The target was a DUF1289 domain-containing protein from bacteria.

Target sequence: MASNRSGMQRIQSPCVGLCSTTVGDRVCRGCQRTDEEIRDWFALDADSRTQRMLALDTLRARVASRFLHVDDPACLEAQLVRHRIRFRADQPALSRAVELLRVGRTRMQDLSRYGLRRHASVAHLAPDALYAALNEALMQEASLRLTTAPTDPPV

Starting minibinder sequence: QHYSEYEYMNATKREFRYNFRSAKRRGLLTPEVLREFRRMREEIIDEFPSLRPMFESPEFRELQ

A model of the two together, with the target as the first chain:
Amino acid sequence: MASNRSGMQRIQSPCVGLCSTTVGDRVCRGCQRTDEEIRDWFALDADSRTQRMLALDTLRARVASRFLHVDDPACLEAQLVRHRIRFRADQPALSRAVELLRVGRTRMQDLSRYGLRRHASVAHLAPDALYAALNEALMQEASLRLTTAPTDPPV
Amino acid sequence: QHYSEYEYMNATKREFRYNFRSAKRRGLLTPEVLREFRRMREEIIDEFPSLRPMFESPEFRELQ
């Protein structure tokens, strides 16, 4: 079937092509999964992957709401398609916006052309600095899911 | 800047291979886990048909 085209993602992985846990990070800067979550991802059943992808979207949307407003979701979607940035049909607009900002941060000038507006507290930041601040917040939130060493059971 | 289809395909391939090698090394290739790997293989091949020869290689013989 050709229903998963024009930016639509079918493969049940939140990977965006930036695999920073393979080079030492405990949390992926692109998808916000921990190294353990990535390692075991394909062994999960489909319902489990679905639930975890929704949780990652919730984290991304919640954190992104501190930095961005999506004023025009249709414009945002058109830009994702134009730039061949994959998204899921059930992915919240703010979660989609995180990936658009990541990919376009060195070329974007006027965020309104992408259906986006800065939160007032960060209105002074250029797109690359805006993404850096957003990503730092994402990494802080995602790092809360890191476990201590697996050989330290509290019995 | 463009998000390359080739880079996405390569990342998907690396993640699958990494997961499979880890599960195999840890002795976790149960029938249930193999079923999930086979499902994901079919979705990946449907998206990226050029990866079919990789999945037919000896590296993935347990998935046959």

Every structure and binding verdict here came from a computer prediction, not a measurement.

The first mutant, p.Phe37Gly, removed a ring on the binder's second helix that rested against the target's Phe42. The sequence containing it was predicted to bind more loosely. No reliable bound arrangement emerged, probably because glycine offered no hydrophobic side chain and made the helix more flexible.

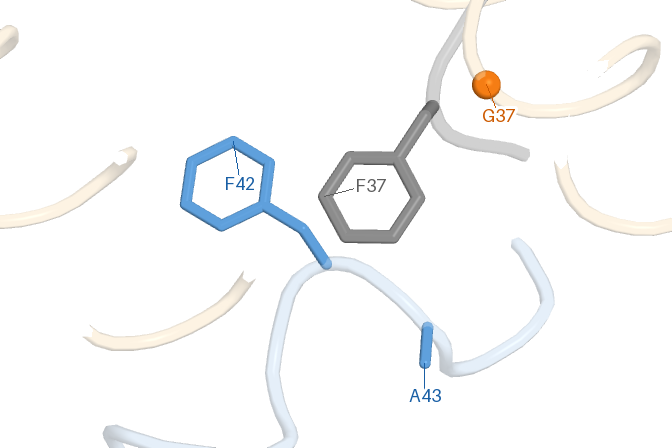
The p.Phe37Gly mutant laid onto the parent's pose, with the old side chain gray, the new residue orange, and target Phe42 and Ala43 blue. In every panel, a dashed line is a polar contact in that particular model; the description keeps to bonds found in a majority of the models.

On the binder's first helix, p.Ala11Glu replaced a methyl group that lay against the target's Gly17. Set against the parent sequence, this mutant was inferior in modelled binding. It could not be placed with confidence, suggesting that a long, charged side chain fitted poorly beside this target loop.

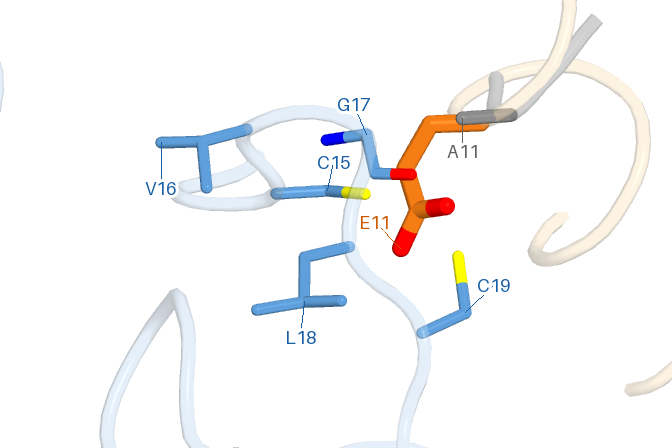
The p.Ala11Glu mutant on the parent's pose, beside target residues Cys15 to Cys19.

The edit p.Glu15Gly removed a binder glutamate that hydrogen-bonded to the target's Ser13, formed a salt bridge with Arg33 and touched Phe42. In a word, the prediction was worse. No convincing complex formed, perhaps because glycine both emptied the site and destabilized the first helix.

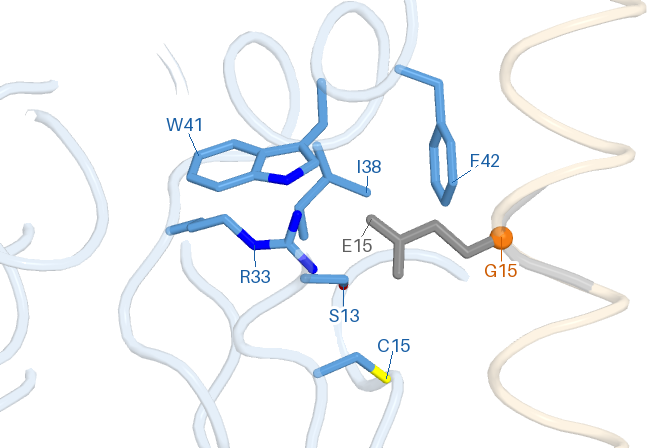
The p.Glu15Gly mutant on the parent's pose, near target Ser13, Arg33 and Phe42.

Next, p.Tyr8Ile swapped out a first-helix ring that leaned on the target's Arg86. Predicted affinity fell, and the binder's placement became uncertain. A flat aromatic ring can lie along an arginine in a way that branched isoleucine probably could not reproduce.

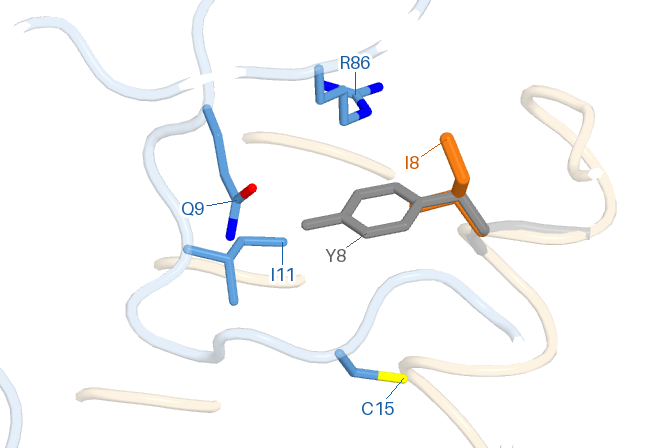
The p.Tyr8Ile mutant on the parent's pose, near target Ile11 and Arg86.

At the binder's N-terminus, p.Gln1Met replaced a glutamine that only grazed the target's Val103, Gly104 and Arg107. The sequence containing it was predicted to bind more tightly and became the parent sequence. Methionine settled against the target's His83, Ile85 and Val103, a patch that likely suited its flexible, nonpolar chain. Elsewhere, binder Tyr8 gained contact with target Ile85 and a hydrogen bond to Glu99, while binder Ser22 left target Arg39.

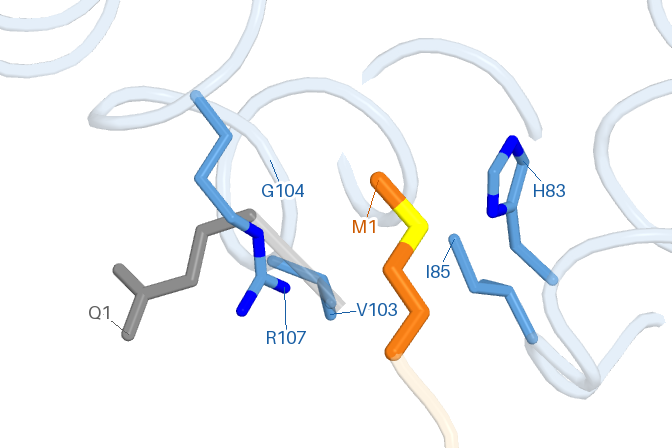
The p.Gln1Met edit, with the old binder laid onto the new pose, near target His83, Ile85 and Val103.

The edit p.Asp46Glu lengthened a second-helix acid that only just reached the target's Arg10. Compared with the parent sequence, its computed binding was indistinguishable, and it was not kept. Glutamate lay against Arg10 and formed a salt bridge with it, but these contacts brought no clear benefit.

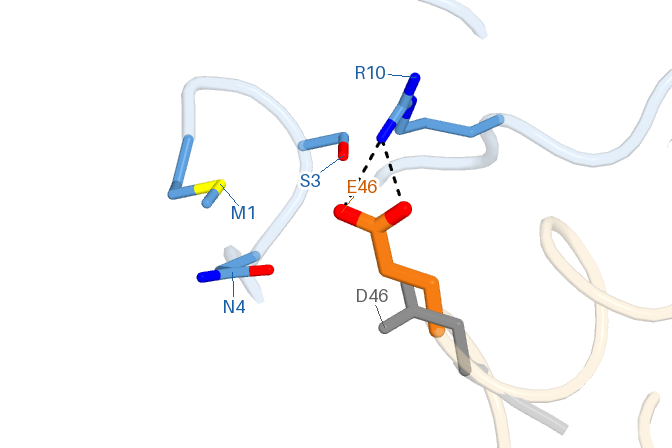
The p.Asp46Glu edit beside target Asn4 and Arg10.

With p.Ala11Tyr, a large ring replaced the binder alanine, which now touched the target's Val16. The predicted result, in a word: worse. Tyrosine still met Val16, and binder Tyr3 picked up target Arg84, but binder Tyr8 lost its hydrogen bond to target Glu99. Together with the glutamate mutant, this suggested that position 11 had little room to spare.

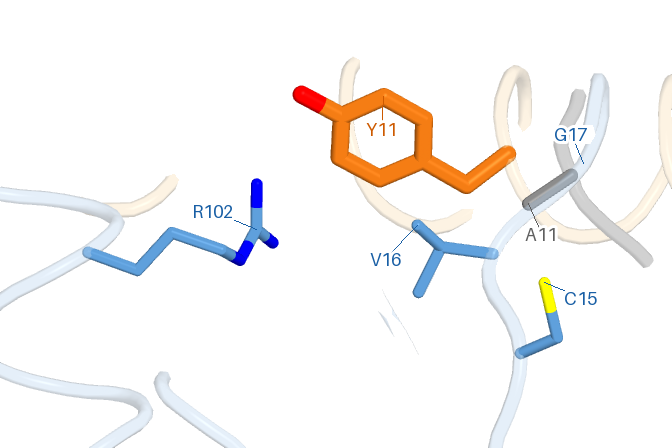
The p.Ala11Tyr edit beside target Cys15, Val16 and Gly17.

On the second helix, p.Glu36Asn replaced a glutamate that touched the target's Leu44 and Asp45 and paired with Arg49. Expected affinity improved, and this mutant became the parent sequence. Asparagine gave up the salt bridge but hydrogen-bonded to the target's Ala43 backbone, nestling against Ala43, Leu44 and Asp45. A short, neutral amide may have suited that backbone and the nearby acid better.

Other contacts shifted too. Binder Glu5 paired with target Arg86 and binder Phe37 reached target Ala43, while binder Tyr8 lost target Ile85 and Glu99, and binder Arg14 lost a hydrogen bond to target Gly17.

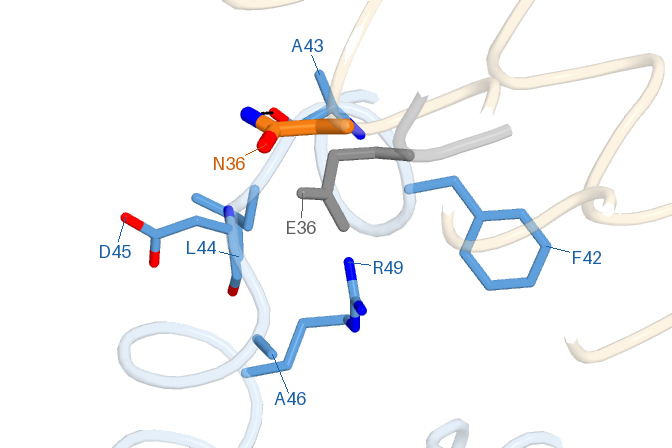
The p.Glu36Asn edit among target Ala43, Leu44, Asp45 and Arg49.

The edit p.Glu47Tyr changed a second-helix glutamate that formed salt bridges with the target's Arg10 and Arg86 and touched Ile11. This sequence was predicted to bind far more loosely. Tyrosine lay against Arg10 and Ile11 with no salt bridges. Its rigid bulk may have been awkward here, although this mutant alone could not separate shape from lost charge.

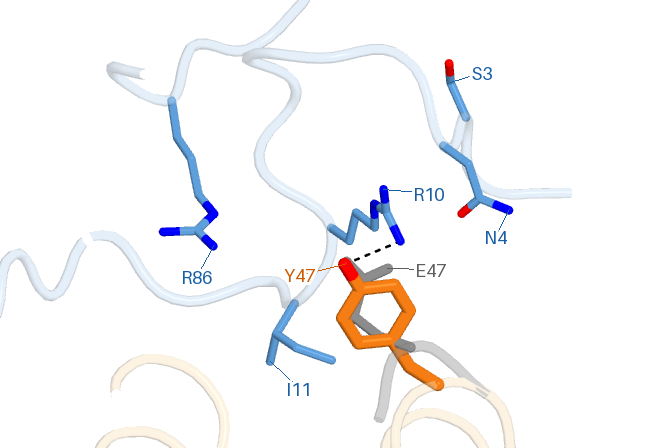
The p.Glu47Tyr edit near target Arg10, Ile11 and Arg86.

Then p.Met40Ala trimmed a second-helix methionine that contacted the target's Phe42 and Arg49. Against the parent sequence, its modelled binding was superior, and the edit was carried forward. Alanine retained only Phe42, and its small size may have let the binder settle differently. Binder Met1 and Asn19 gained hydrogen bonds to target His83 and Arg39, respectively, and binder Ala11 met target Cys15. Meanwhile, binder Glu5 lost target Arg86, and binder Glu47 and Phe48 left target Ile11.

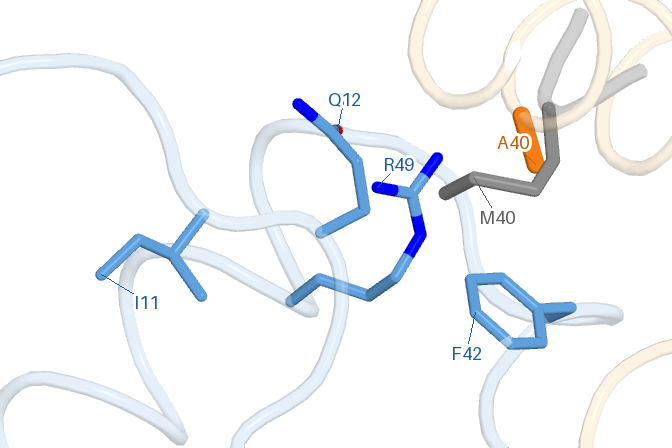
The p.Met40Ala edit beside target Phe42 and Arg49.

The edit p.Glu5Tyr altered a first-helix residue that now had no consistent partner on the target. If I had to sum up the prediction in a word, it would be neutral, and the parent sequence stayed. Tyrosine found no lasting partner either, which likely explained the tolerance, even though binder Met1 lost its hydrogen bond to target His83 and binder Tyr3 left target Val103.

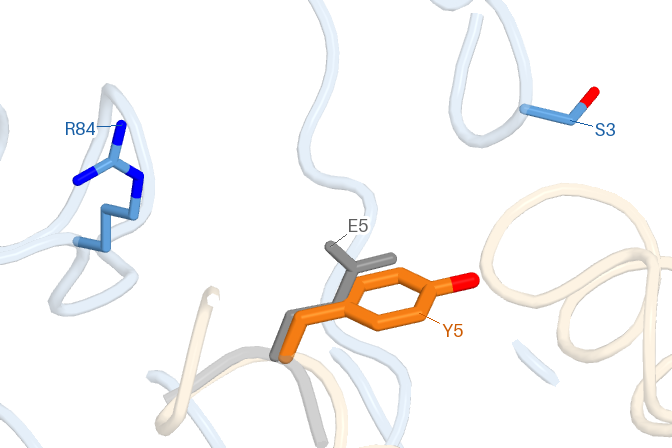
The p.Glu5Tyr edit with target Ser3 and Arg84.

In p.Phe16Asp, an acid replaced a first-helix ring that sat against the target's Phe42. Predicted affinity dropped sharply. No dependable complex emerged, plausibly because the edit removed aromatic packing and put a charge where shedding water would be costly.

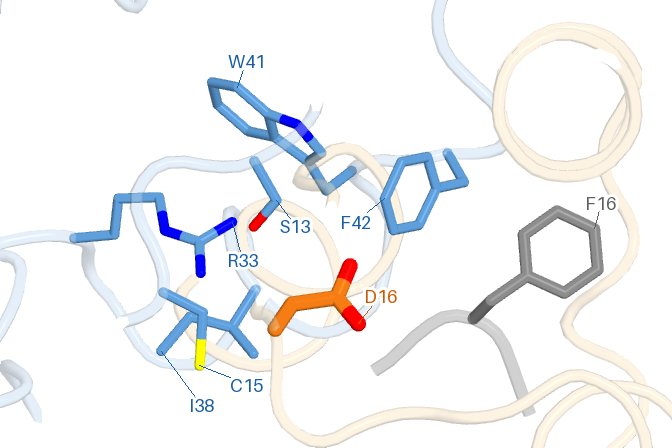
The p.Phe16Asp mutant on the parent's pose, near target Ile38, Trp41 and Phe42.

The edit p.Phe37Ile changed the binder ring that by now touched both Phe42 and Ala43 of the target. The resulting sequence was predicted to bind about as tightly and was not retained. Isoleucine only brushed those residues. Given the glycine result, a substantial hydrophobic side chain seemed to matter more than the ring itself, perhaps by supporting the binder's fold.

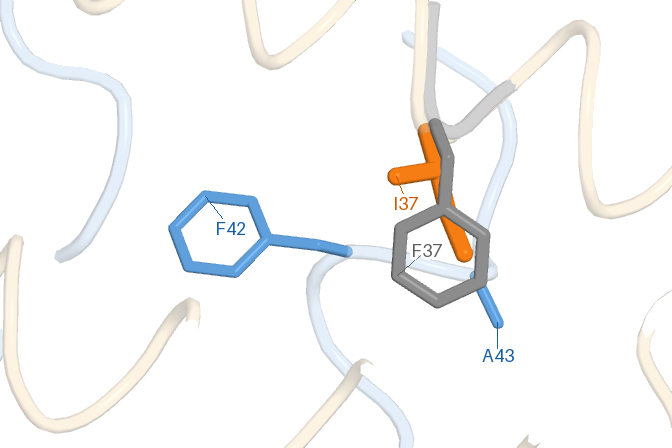
The p.Phe37Ile edit beside target Phe42 and Ala43.

Next, p.Tyr8Phe removed the hydroxyl from a binder tyrosine that leaned on the target's Arg86 and, in this parent sequence, again hydrogen-bonded to Glu99. Mutant and parent were indistinguishable in computed binding, so tyrosine stayed. Phenylalanine kept Arg86 and also met the target's Gln9 and Ile11, amid several contact shifts elsewhere. Alongside the isoleucine mutant, this pointed to the ring as the useful feature.

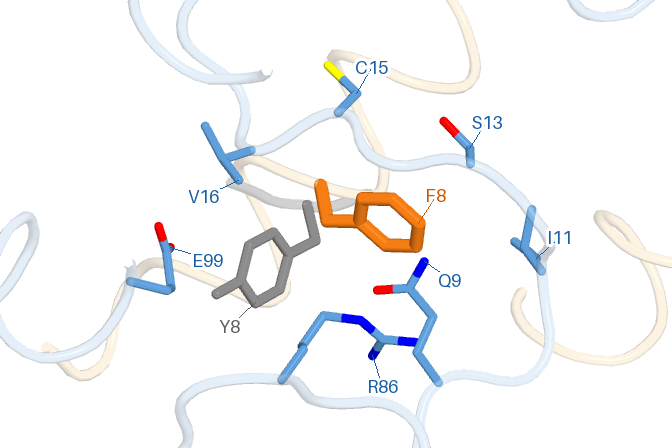
The p.Tyr8Phe edit among target Gln9, Ile11, Arg86 and Glu99.

With p.Glu15Asn, a shorter amide replaced the binder glutamate that engaged the target's Ser13, Arg33 and Phe42. The one-word prediction was neutral, and the edit was left behind. Asparagine made only glancing contacts, including with target Arg33 and Phe42, while binder Tyr3 and Tyr8 gained target Arg86 and Cys15, respectively. The salt bridge thus looked dispensable, and glycine's penalty more likely reflected flexibility or the absence of any side chain.

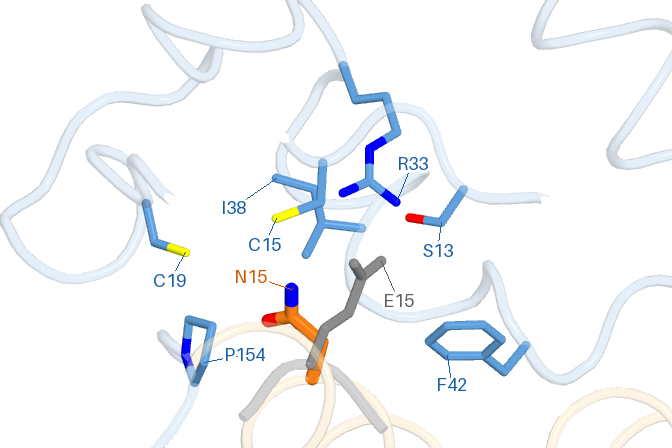
The p.Glu15Asn edit near target Ser13, Arg33 and Phe42.

The edit p.Asn19His replaced a first-helix amide that touched the target's Phe42 and hydrogen-bonded to the backbone of Ile38, Arg39, Trp41 and Phe42. Expected affinity was greatly reduced. Histidine bonded to and rested on Ile38 and Arg39, but lost Trp41 and Phe42. Its larger ring probably could not match asparagine's geometry at the end of this target helix.

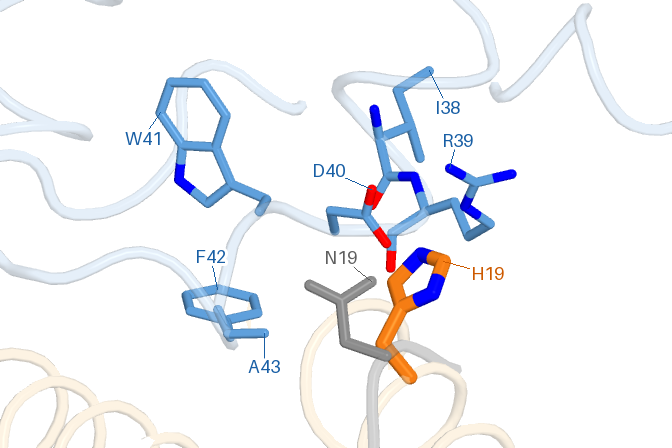
The p.Asn19His edit beside target residues Ile38 to Ala43.

In p.Glu47Leu, leucine replaced the binder glutamate whose remaining salt bridge was to the target's Arg86. This sequence was predicted to bind with essentially unchanged tightness and was not adopted. Leucine merely skimmed the target's Asn4, Gln9, Arg10 and Gln12. Losing the charge was tolerated, so tyrosine's shape was the likelier problem earlier, though the two mutants had different parents.

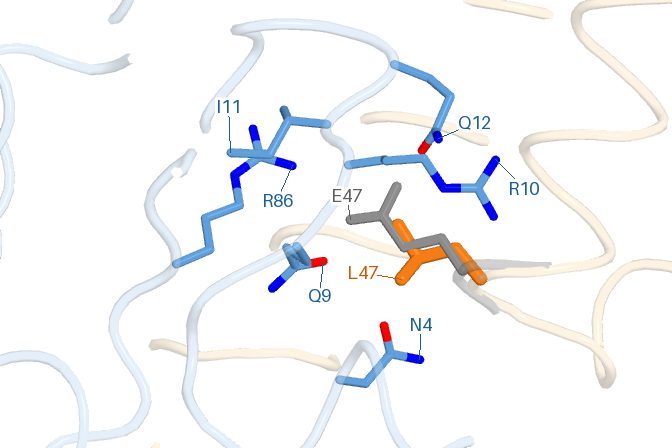
The p.Glu47Leu edit near target Gln9, Arg10, Gln12 and Arg86.

The edit p.Ile44Gln put a polar side chain where a second-helix isoleucine touched the target's Gln12 and Phe42. Set against the parent sequence, it showed comparable modelled binding, and isoleucine stayed. Glutamine lost Gln12 but held on to Phe42, which may have been enough, and binder Val33 gained contact with target Ala43.

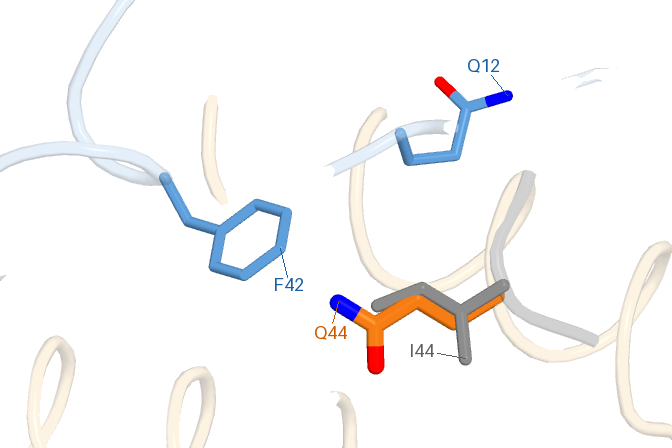
The p.Ile44Gln edit beside target Gln12 and Phe42.

The best design of the series combined p.Gln1Met, p.Glu36Asn and p.Met40Ala. It ranked far above the start in predicted binding, with a confidently modelled interface.

Final sequence: MHYSEYEYMNATKREFRYNFRSAKRRGLLTPEVLRNFRRAREEIIDEFPSLRPMFESPEFRELQ

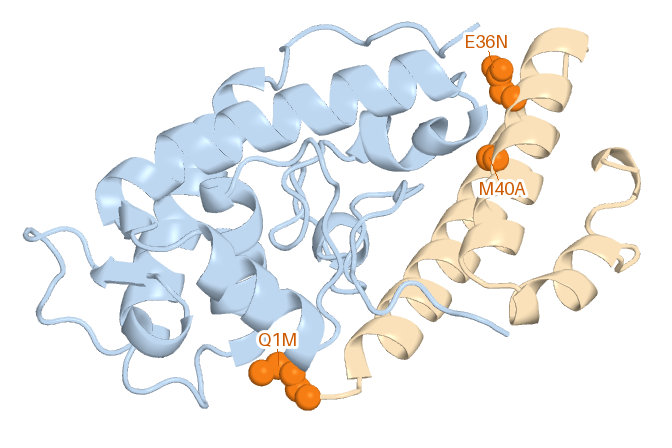
The final complex, with the target pale blue, the binder pale orange and the side chains that differ from the start as orange spheres.

Overall, the predictions favored a binder that surrounded the target's Phe42 with nonpolar side chains: phenylalanine at binder position 16, phenylalanine or isoleucine at 37, and alanine over methionine at 40. They also favored asparagines at 19 and 36, hydrogen-bonded to the neighboring target backbone. Toward the binder's N-terminus, they preferred methionine at 1 against target His83 and Val103, an aromatic ring at 8 against target Arg86, and a small residue at 11.

Individual salt bridges seemed to count for less, and binder positions 5, 15, 44, 46 and 47 each accepted a substitution with little predicted effect. The choices to avoid were glycine at 15 or 37, isoleucine at 8, larger side chains at 11 and, above all, aspartate at 16, histidine at 19 and tyrosine at 47.